Interviewer: The target is a heme-binding protein from Alphaproteobacteria, with this sequence: MDHQRAKADIIIQEAALERLPLAADTLLALARRMVESAPAPLSVKIVVGRRTIVQISADGTNRDNEHFLDLKINTVFNCGHASLWWFHHLRSTGRTLADVAWADPSKVIDMGGGIPLLRDGQIVGAIAVSGLPHEDDHALIMSSLQFFLET

The starting minibinder is: GESPRELFERFFRDFFEPYKDALRRRGRDLYDGDDDEELFRMLLNLVLEDVSDEDISAVITRLPDGYLARFKKFGNIFYFKN

Predicted complex (target, then binder):
């Protein structure tokens, strides 16, 4: 697996995230689109300033899905990137979560499906989904949010 | 005319220019220099590594007056494959 290419793809995606409006109505519409577009039951959580703006547990999801939302959100806040970036970063450096001083495995995870919300280069929130293979969770967020980016 | 790779490069350049400072900051792990053209080429080469022309042409849409790229793998702003 080419981890350097994956990290490049992800930081390219992240560069545009400043253009995502953070109004609650926009984030709610985005969350609904992700649930409706997903090929399987999806759990979604979006936080701004660590406050939950929207959380959806679609029919067919369970408590494991909900737990992973929190792990992915924590990962985004701790690594400063999408959680899929973190998955590839660890592997590109030959490390596991156990090798990272800040990584409490009960609080973070090296899996895709978490995306930072950005303003002025700073993380001000996160979007997480759970319900698909983790790379597909990440791709679903990115494919869905593009329709909400401001020009 | 223009090959799928030439189209993608032109499309990627249009994206790169307004975002290049953000790309440099977020991409420090991949490129720690200050040369914008080196950054552009490094990112372009990484994104297109082992991507066939068929994959590029199948997923890129460019609206006549907009900026939109669909990719089959890592989201849909710039790149993905089936």

All structures and outcomes here are computed predictions, not measurements.

The first candidate changes binder Asp29 to Glu, Leu43 to Ile and Val51 to Ile. What happens?

Designer: Predicted affinity is much lower. In binder helix 2, Asp29 forms a salt bridge with target Lys7 and rests against Trp85, whereas the longer Glu only grazes them. Binder residue 43 moves from target Ile11 to Ile12, and as the binder shifts, its Phe12 and Phe15 lose Ile12. Even conservative changes can apparently upset the fit.

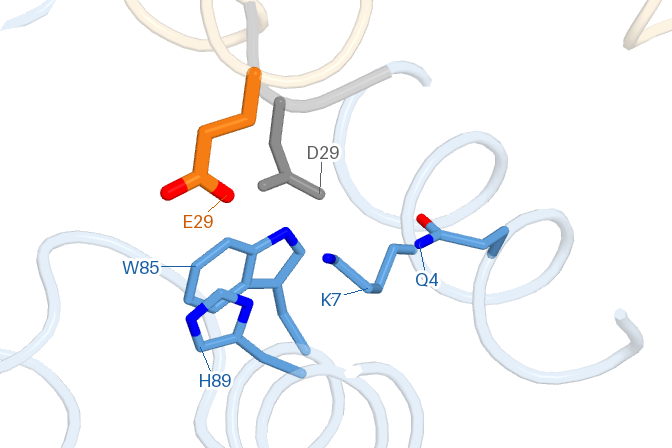
Asp29 to Glu near target Lys7 and Trp85, with the old side chain gray, the new one orange and target residues blue. Only one of the repeated predictions is pictured each time, with dashes for its possible hydrogen bonds; the text follows the consensus of the predictions, so the two can differ.

Interviewer: What about binder Arg26 to Tyr, Gly27 to Ile and Val47 to Gln?

Designer: They give much lower predicted affinity, with no reliable placement on the target. Arg26, in helix 2, pairs with target Glu14 and hydrogen-bonds to the Gly80 backbone. Tyr lacks its charge, and Ile27 may crowd target Ile11.

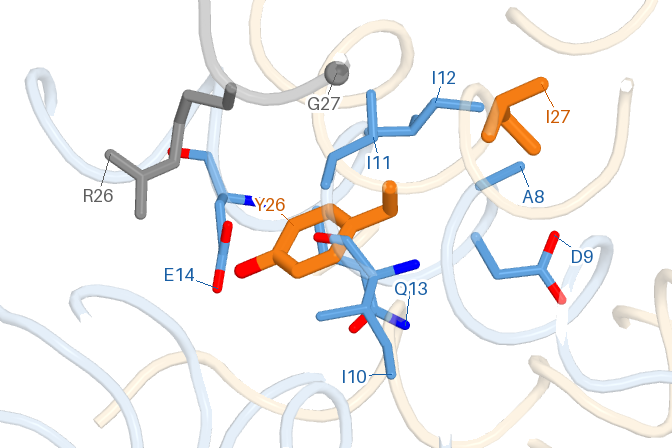
Arg26 to Tyr and Gly27 to Ile, overlaid on the incumbent's pose near target Ile11 and Glu14.

Interviewer: And binder Leu46 to Gly, Val47 to Phe and Asn76 to Asp?

Designer: Predicted affinity falls sharply, and the binding arrangement is uncertain. Leu46 in helix 3 lies against target Gln4 and Ala8, so Gly removes packing and may loosen the helix. Asp76 adds charge to strand 3, where Asn meets target Ser143 and Gln146.

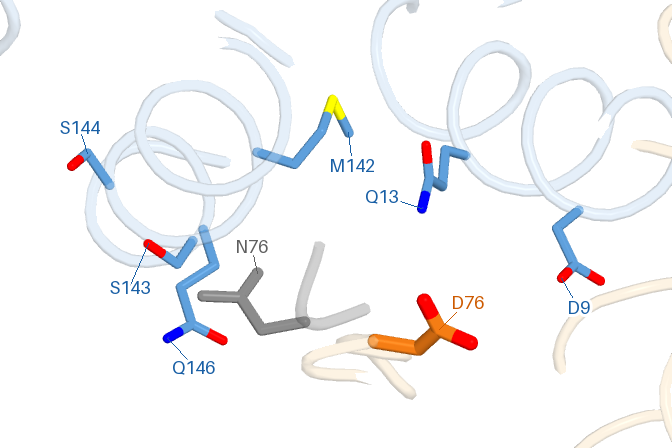
Asn76 to Asp, with target Asp9, Ser143 and Gln146.

Interviewer: Suppose the binder takes Arg26 to Glu, Asp29 to Gly and Leu30 to Phe?

Designer: Its predicted affinity is far lower, and no dependable complex emerges. The side chains that pair with target Glu14 and Lys7 are gone, and Glu26 could repel Glu14. Phe may also be too bulky for Leu30's place against target Gln4, Lys7 and Ala8.

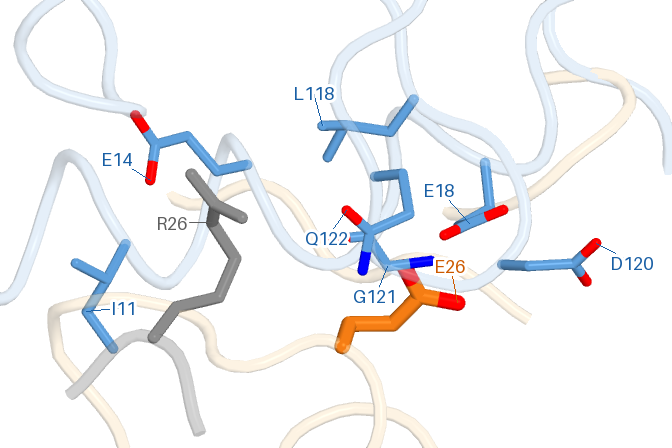
Arg26 to Glu, overlaid on the incumbent's pose near target Glu14, Glu18 and Asp120.

Interviewer: How do binder Phe15 to Trp, Phe74 to Met and Phe78 to Glu fare?

Designer: Predicted affinity is much lower. Phe15 in helix 1 and Phe78 in strand 3 cover target Ile12, but the binder shifts and none of the replacements holds a contact. Charged Glu is probably a poor partner for that hydrophobic side chain.

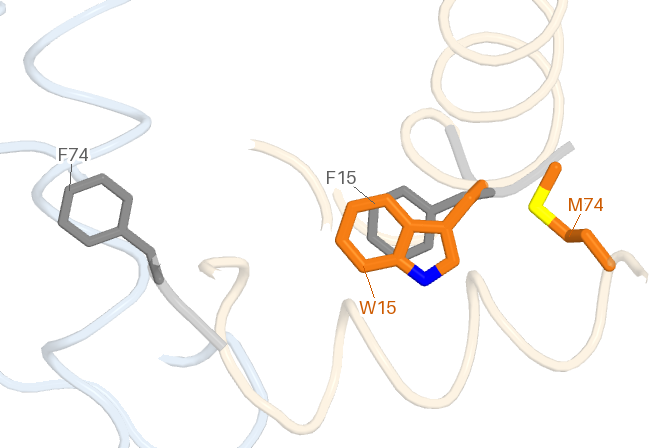
Phe15 to Trp and Phe74 to Met, with the old binder laid onto the new pose and no target residue near enough to draw.

Interviewer: What follows from binder Leu23 to Arg, Asp29 to Pro and Asp50 to Asn?

Designer: A large drop in predicted affinity, without a trustworthy pose. Leu23 sits on target Ile11, Ile12 and Ala15, a nonpolar patch where burying Arg would likely be costly. Pro29 gives up the salt bridge to target Lys7 and may distort helix 2.

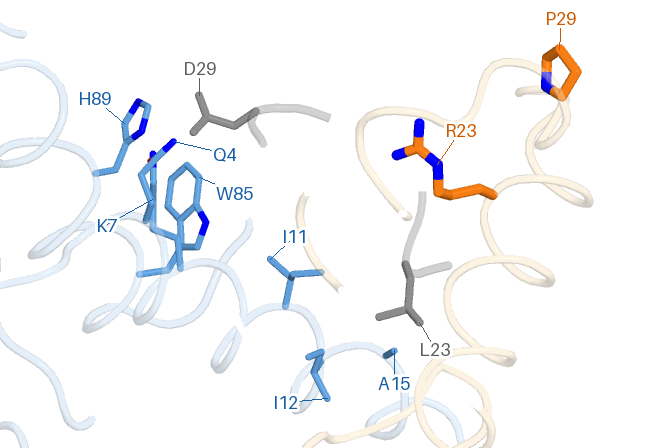
Leu23 to Arg and Asp29 to Pro, overlaid on the incumbent's pose near target Lys7, Ile11, Ile12 and Trp85.

Interviewer: Consider binder Phe12 to Tyr, Leu68 to Pro and Asn76 to Asp.

Designer: Predicted affinity is far lower, and the placement is unresolved. Tyr adds a hydroxyl to a ring that meets target Ile12. Leu68 and Asn76 both touch target Gln146, and Pro68, lacking a backbone amide hydrogen, could disrupt the binder's strand 2.

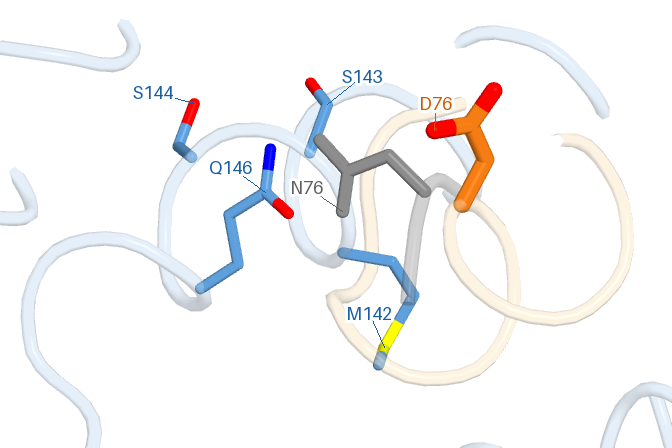
Asn76 to Asp, overlaid on the incumbent's pose near target Ser143 and Gln146.

Interviewer: What of binder Arg25 to His, Arg26 to Glu and Leu43 to Arg?

Designer: Much lower predicted affinity leaves the starting design as the incumbent. No pose is convincing, but the old contacts suggest reasons: Glu26 would face the like charge of target Glu14, and Arg43 would bring charge to target Ile11. Binder Arg25 only brushes target Gly121.

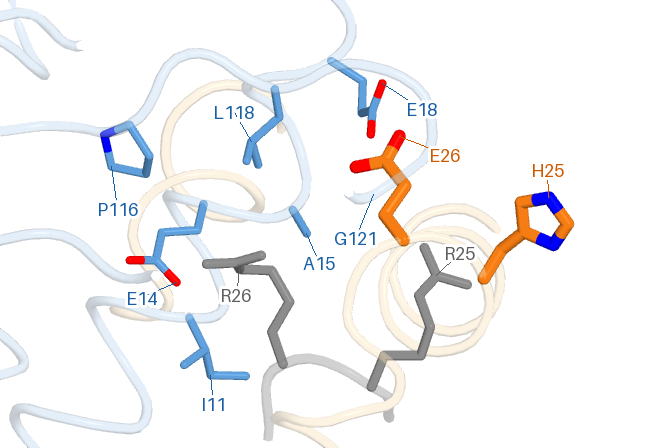
Arg26 to Glu and Arg25 to His, overlaid on the incumbent's pose near target Glu14, Leu118 and Gly121.

Interviewer: And binder Phe78 to Tyr with Tyr79 to Phe?

Designer: Predicted affinity is higher, and both changes enter the incumbent. In strand 3, Tyr78 keeps target Ile12 and adds a hydrogen bond to Asp9. Binder Tyr79 has no lasting contact, whereas Phe79 nestles against target Ala16, Met142, Leu145, Gln146 and Leu149. That largely nonpolar surface plausibly prefers a ring without a hydroxyl, though neither change is isolated. Binder Tyr19 and Ala22 lose their packing against target Arg19 and Ala15, respectively.

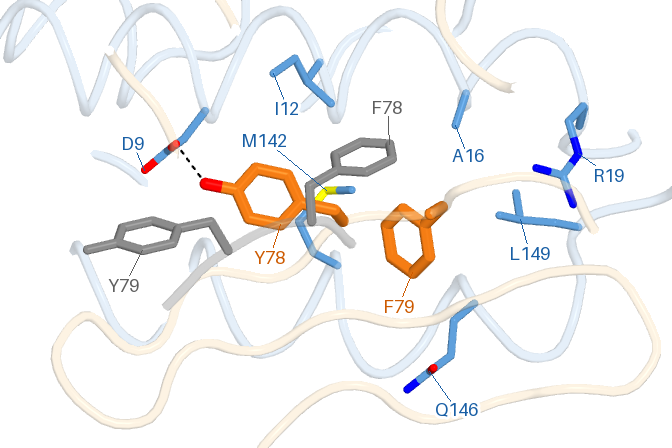
Tyr79 to Phe and Phe78 to Tyr near target Asp9, Ile12, Met142 and Leu149, with the old binder laid onto the new pose.

Interviewer: From there, what do binder Leu68 to Thr, Phe74 to Asp and Phe80 to Leu do?

Designer: They lower predicted affinity greatly. Thr68 loses target Gln146, and Asp74, in a loop, loses the contact with target Arg5 despite its complementary charge. The binder shifts, and its Asn76 no longer hydrogen-bonds to target Asp9. Neither residue at binder position 80 holds a contact.

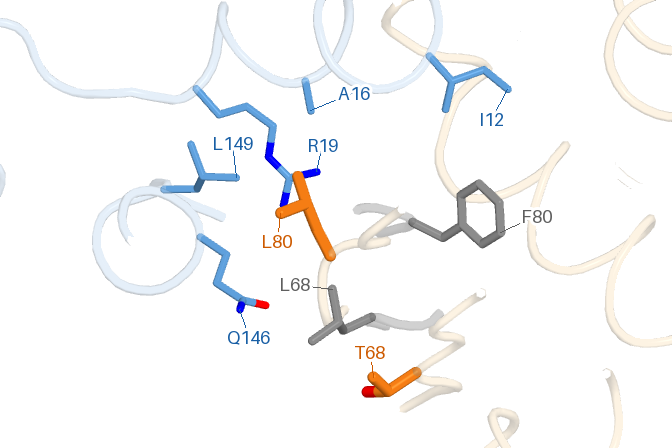
Phe80 to Leu and Leu68 to Thr, with target Ile12, Arg19 and Gln146.

Interviewer: How about binder Tyr19 to Phe, Arg26 to Pro and Val47 to Ala?

Designer: Predicted affinity is far below the incumbent's, with no credible pose. Pro cannot reproduce Arg26's reach to target Glu14, Gly80, His81 and Leu118, and may kink helix 2. Binder Tyr19 touches target Ala15, while Val47 makes only glancing contacts.

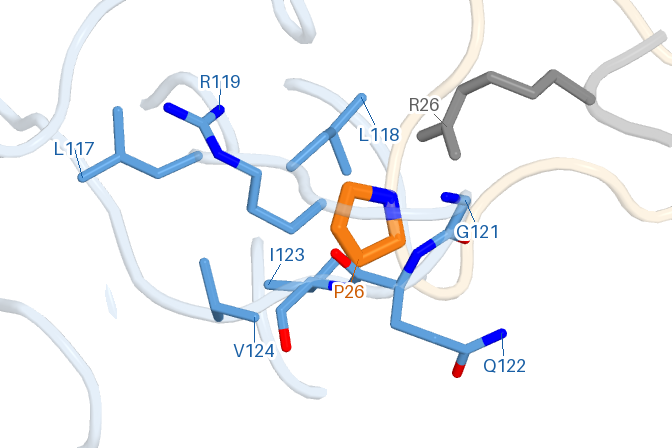
Arg26 to Pro, overlaid on the incumbent's pose near target Leu118 and Gly121.

Interviewer: Suppose the binder takes Val59 to Glu, Phe74 to Arg and Tyr78 to Phe?

Designer: This candidate has higher predicted affinity and becomes the incumbent. The restored Phe78 lies against target Asp9, Ile12 and Gln13, so Tyr's hydrogen bond appears dispensable. Binder Phe15 moves from target Ile12 to Ala15 and Ala16. Glu59 makes no stable contact, and Arg74 trades packing against target Arg5 for a nearby like charge, so the contacts don't readily explain the gain.

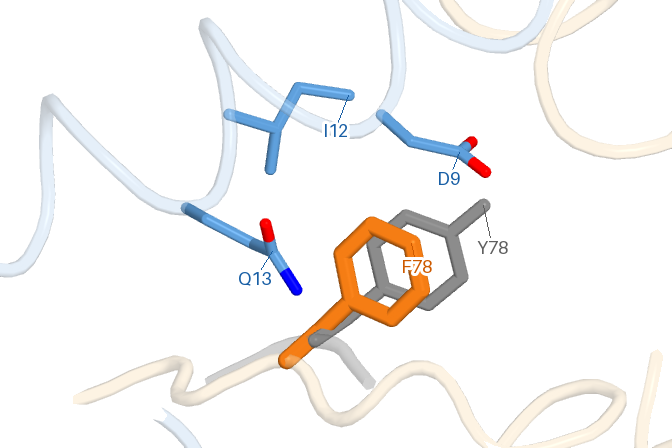
Tyr78 to Phe, with target Asp9, Ile12 and Gln13.

Interviewer: What happens with binder Phe15 to Tyr, Arg26 to Lys and Leu30 to His?

Designer: Predicted affinity drops steeply, and the complex is ill-defined. Lys keeps the charge but may not engage target Glu14 and the Gly80 backbone together as Arg's broad guanidinium does. Tyr15 and His30 add polarity where the incumbent meets target alanines.

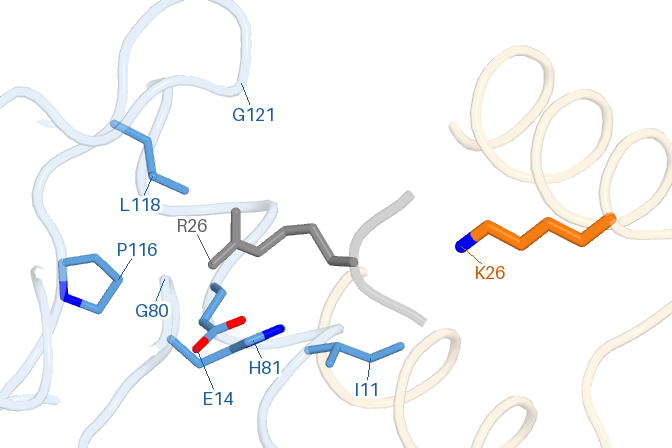
Arg26 to Lys, overlaid on the incumbent's pose near target Glu14, Gly80 and His81.

Interviewer: And binder Phe12 to Ile, Phe15 to Tyr and Leu43 to Thr?

Designer: Again predicted affinity is much lower, without a reliable pose. Phe12 covers target Ile12, and Leu43 meets target Ala8 and Ile11. Smaller replacements may leave that surface poorly packed.

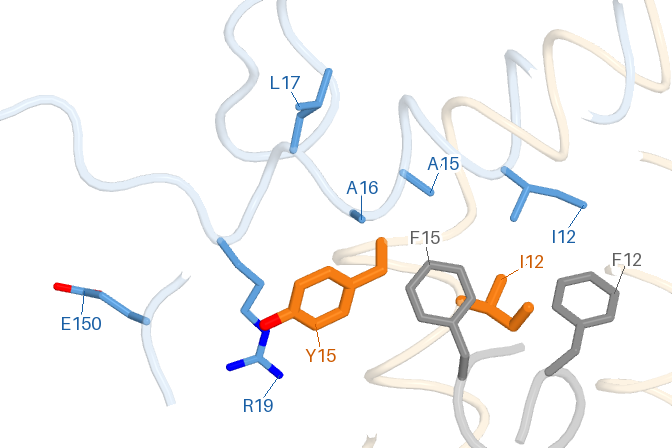
Phe15 to Tyr and Phe12 to Ile, overlaid on the incumbent's pose near target Ile12, Ala15 and Ala16.

Interviewer: What about binder Phe15 to Ile, Gly27 to Ser and Asp65 to Asn?

Designer: Predicted affinity is higher, and all three carry forward. Ile15 gives up Phe's contacts with target Ala15 and Ala16, Ser27 skims target Ile11 as Gly does, and Asn65 just reaches target Thr151. The benefit may be indirect: binder Tyr19, Arg25 and Arg26 gain hydrogen bonds to target Glu18, the Asp120 backbone and His81, respectively, although binder Leu23 and Arg26 lose some packing.

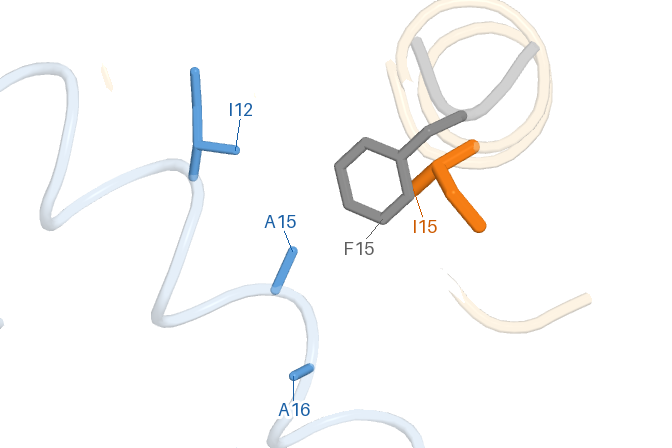
Phe15 to Ile, with target Ile12, Ala15 and Ala16.

Interviewer: How do binder Leu30 to His, Glu59 to Tyr and Asn65 to Tyr fare?

Designer: Predicted affinity is far lower, and the placement is uncertain. His may fit less well than Leu against target Gln4, Lys7 and Ala8. Binder Glu59 and Asn65 only graze the target, but bulky rings there could contribute too.

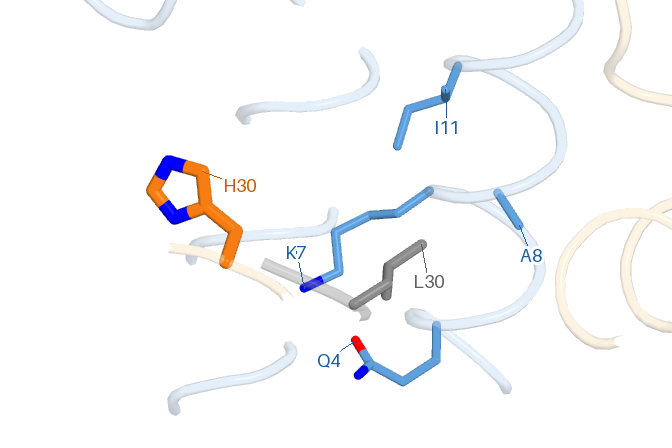
Leu30 to His, overlaid on the incumbent's pose near target Gln4, Lys7 and Ala8.

Interviewer: Which design is best overall?

Designer: The incumbent carrying Phe15 to Ile, Gly27 to Ser, Val59 to Glu, Asp65 to Asn, Phe74 to Arg and Tyr79 to Phe. Its predicted affinity is much higher than the starting design's, and its interface is confidently modelled.

Its sequence is: GESPRELFERFFRDIFEPYKDALRRRSRDLYDGDDDEELFRMLLNLVLEDVSDEDISAEITRLPNGYLARFKKRGNIFFFKN

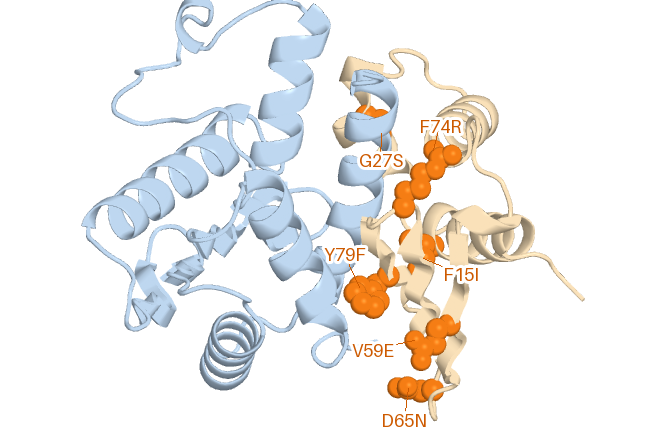
The final complex, with the target pale blue, the binder pale orange and side chains that differ from the start as orange spheres.

Interviewer: What does this target want from a binder?

Designer: The predictions favor nonpolar packing along the target helix bearing Ala8 and Ile12, supplied by binder Phe12, Leu30, Leu46, Val47 and Phe78. They also favor a hydrophobic ring at binder position 79, against target Leu145 and Leu149, with binder Leu68 on neighboring Gln146.

Around that packing, they favor specific polar partners: binder Arg26 for target Glu14, Gly80 and His81, binder Asp29 for target Lys7, and neutral binder Asn76 for target Asp9. Binder position 15 need not be aromatic.

Every candidate replacing binder Arg26, Asp29, Leu30, Leu43 or Asn76 has much lower predicted affinity, even with similar side chains. Because the changes come in groups, individual blame remains an inference. Still, the predictions favor keeping those residues, and avoiding both new charges against target Ile11 and Ile12 and prolines within the binder's contacting helices and strands.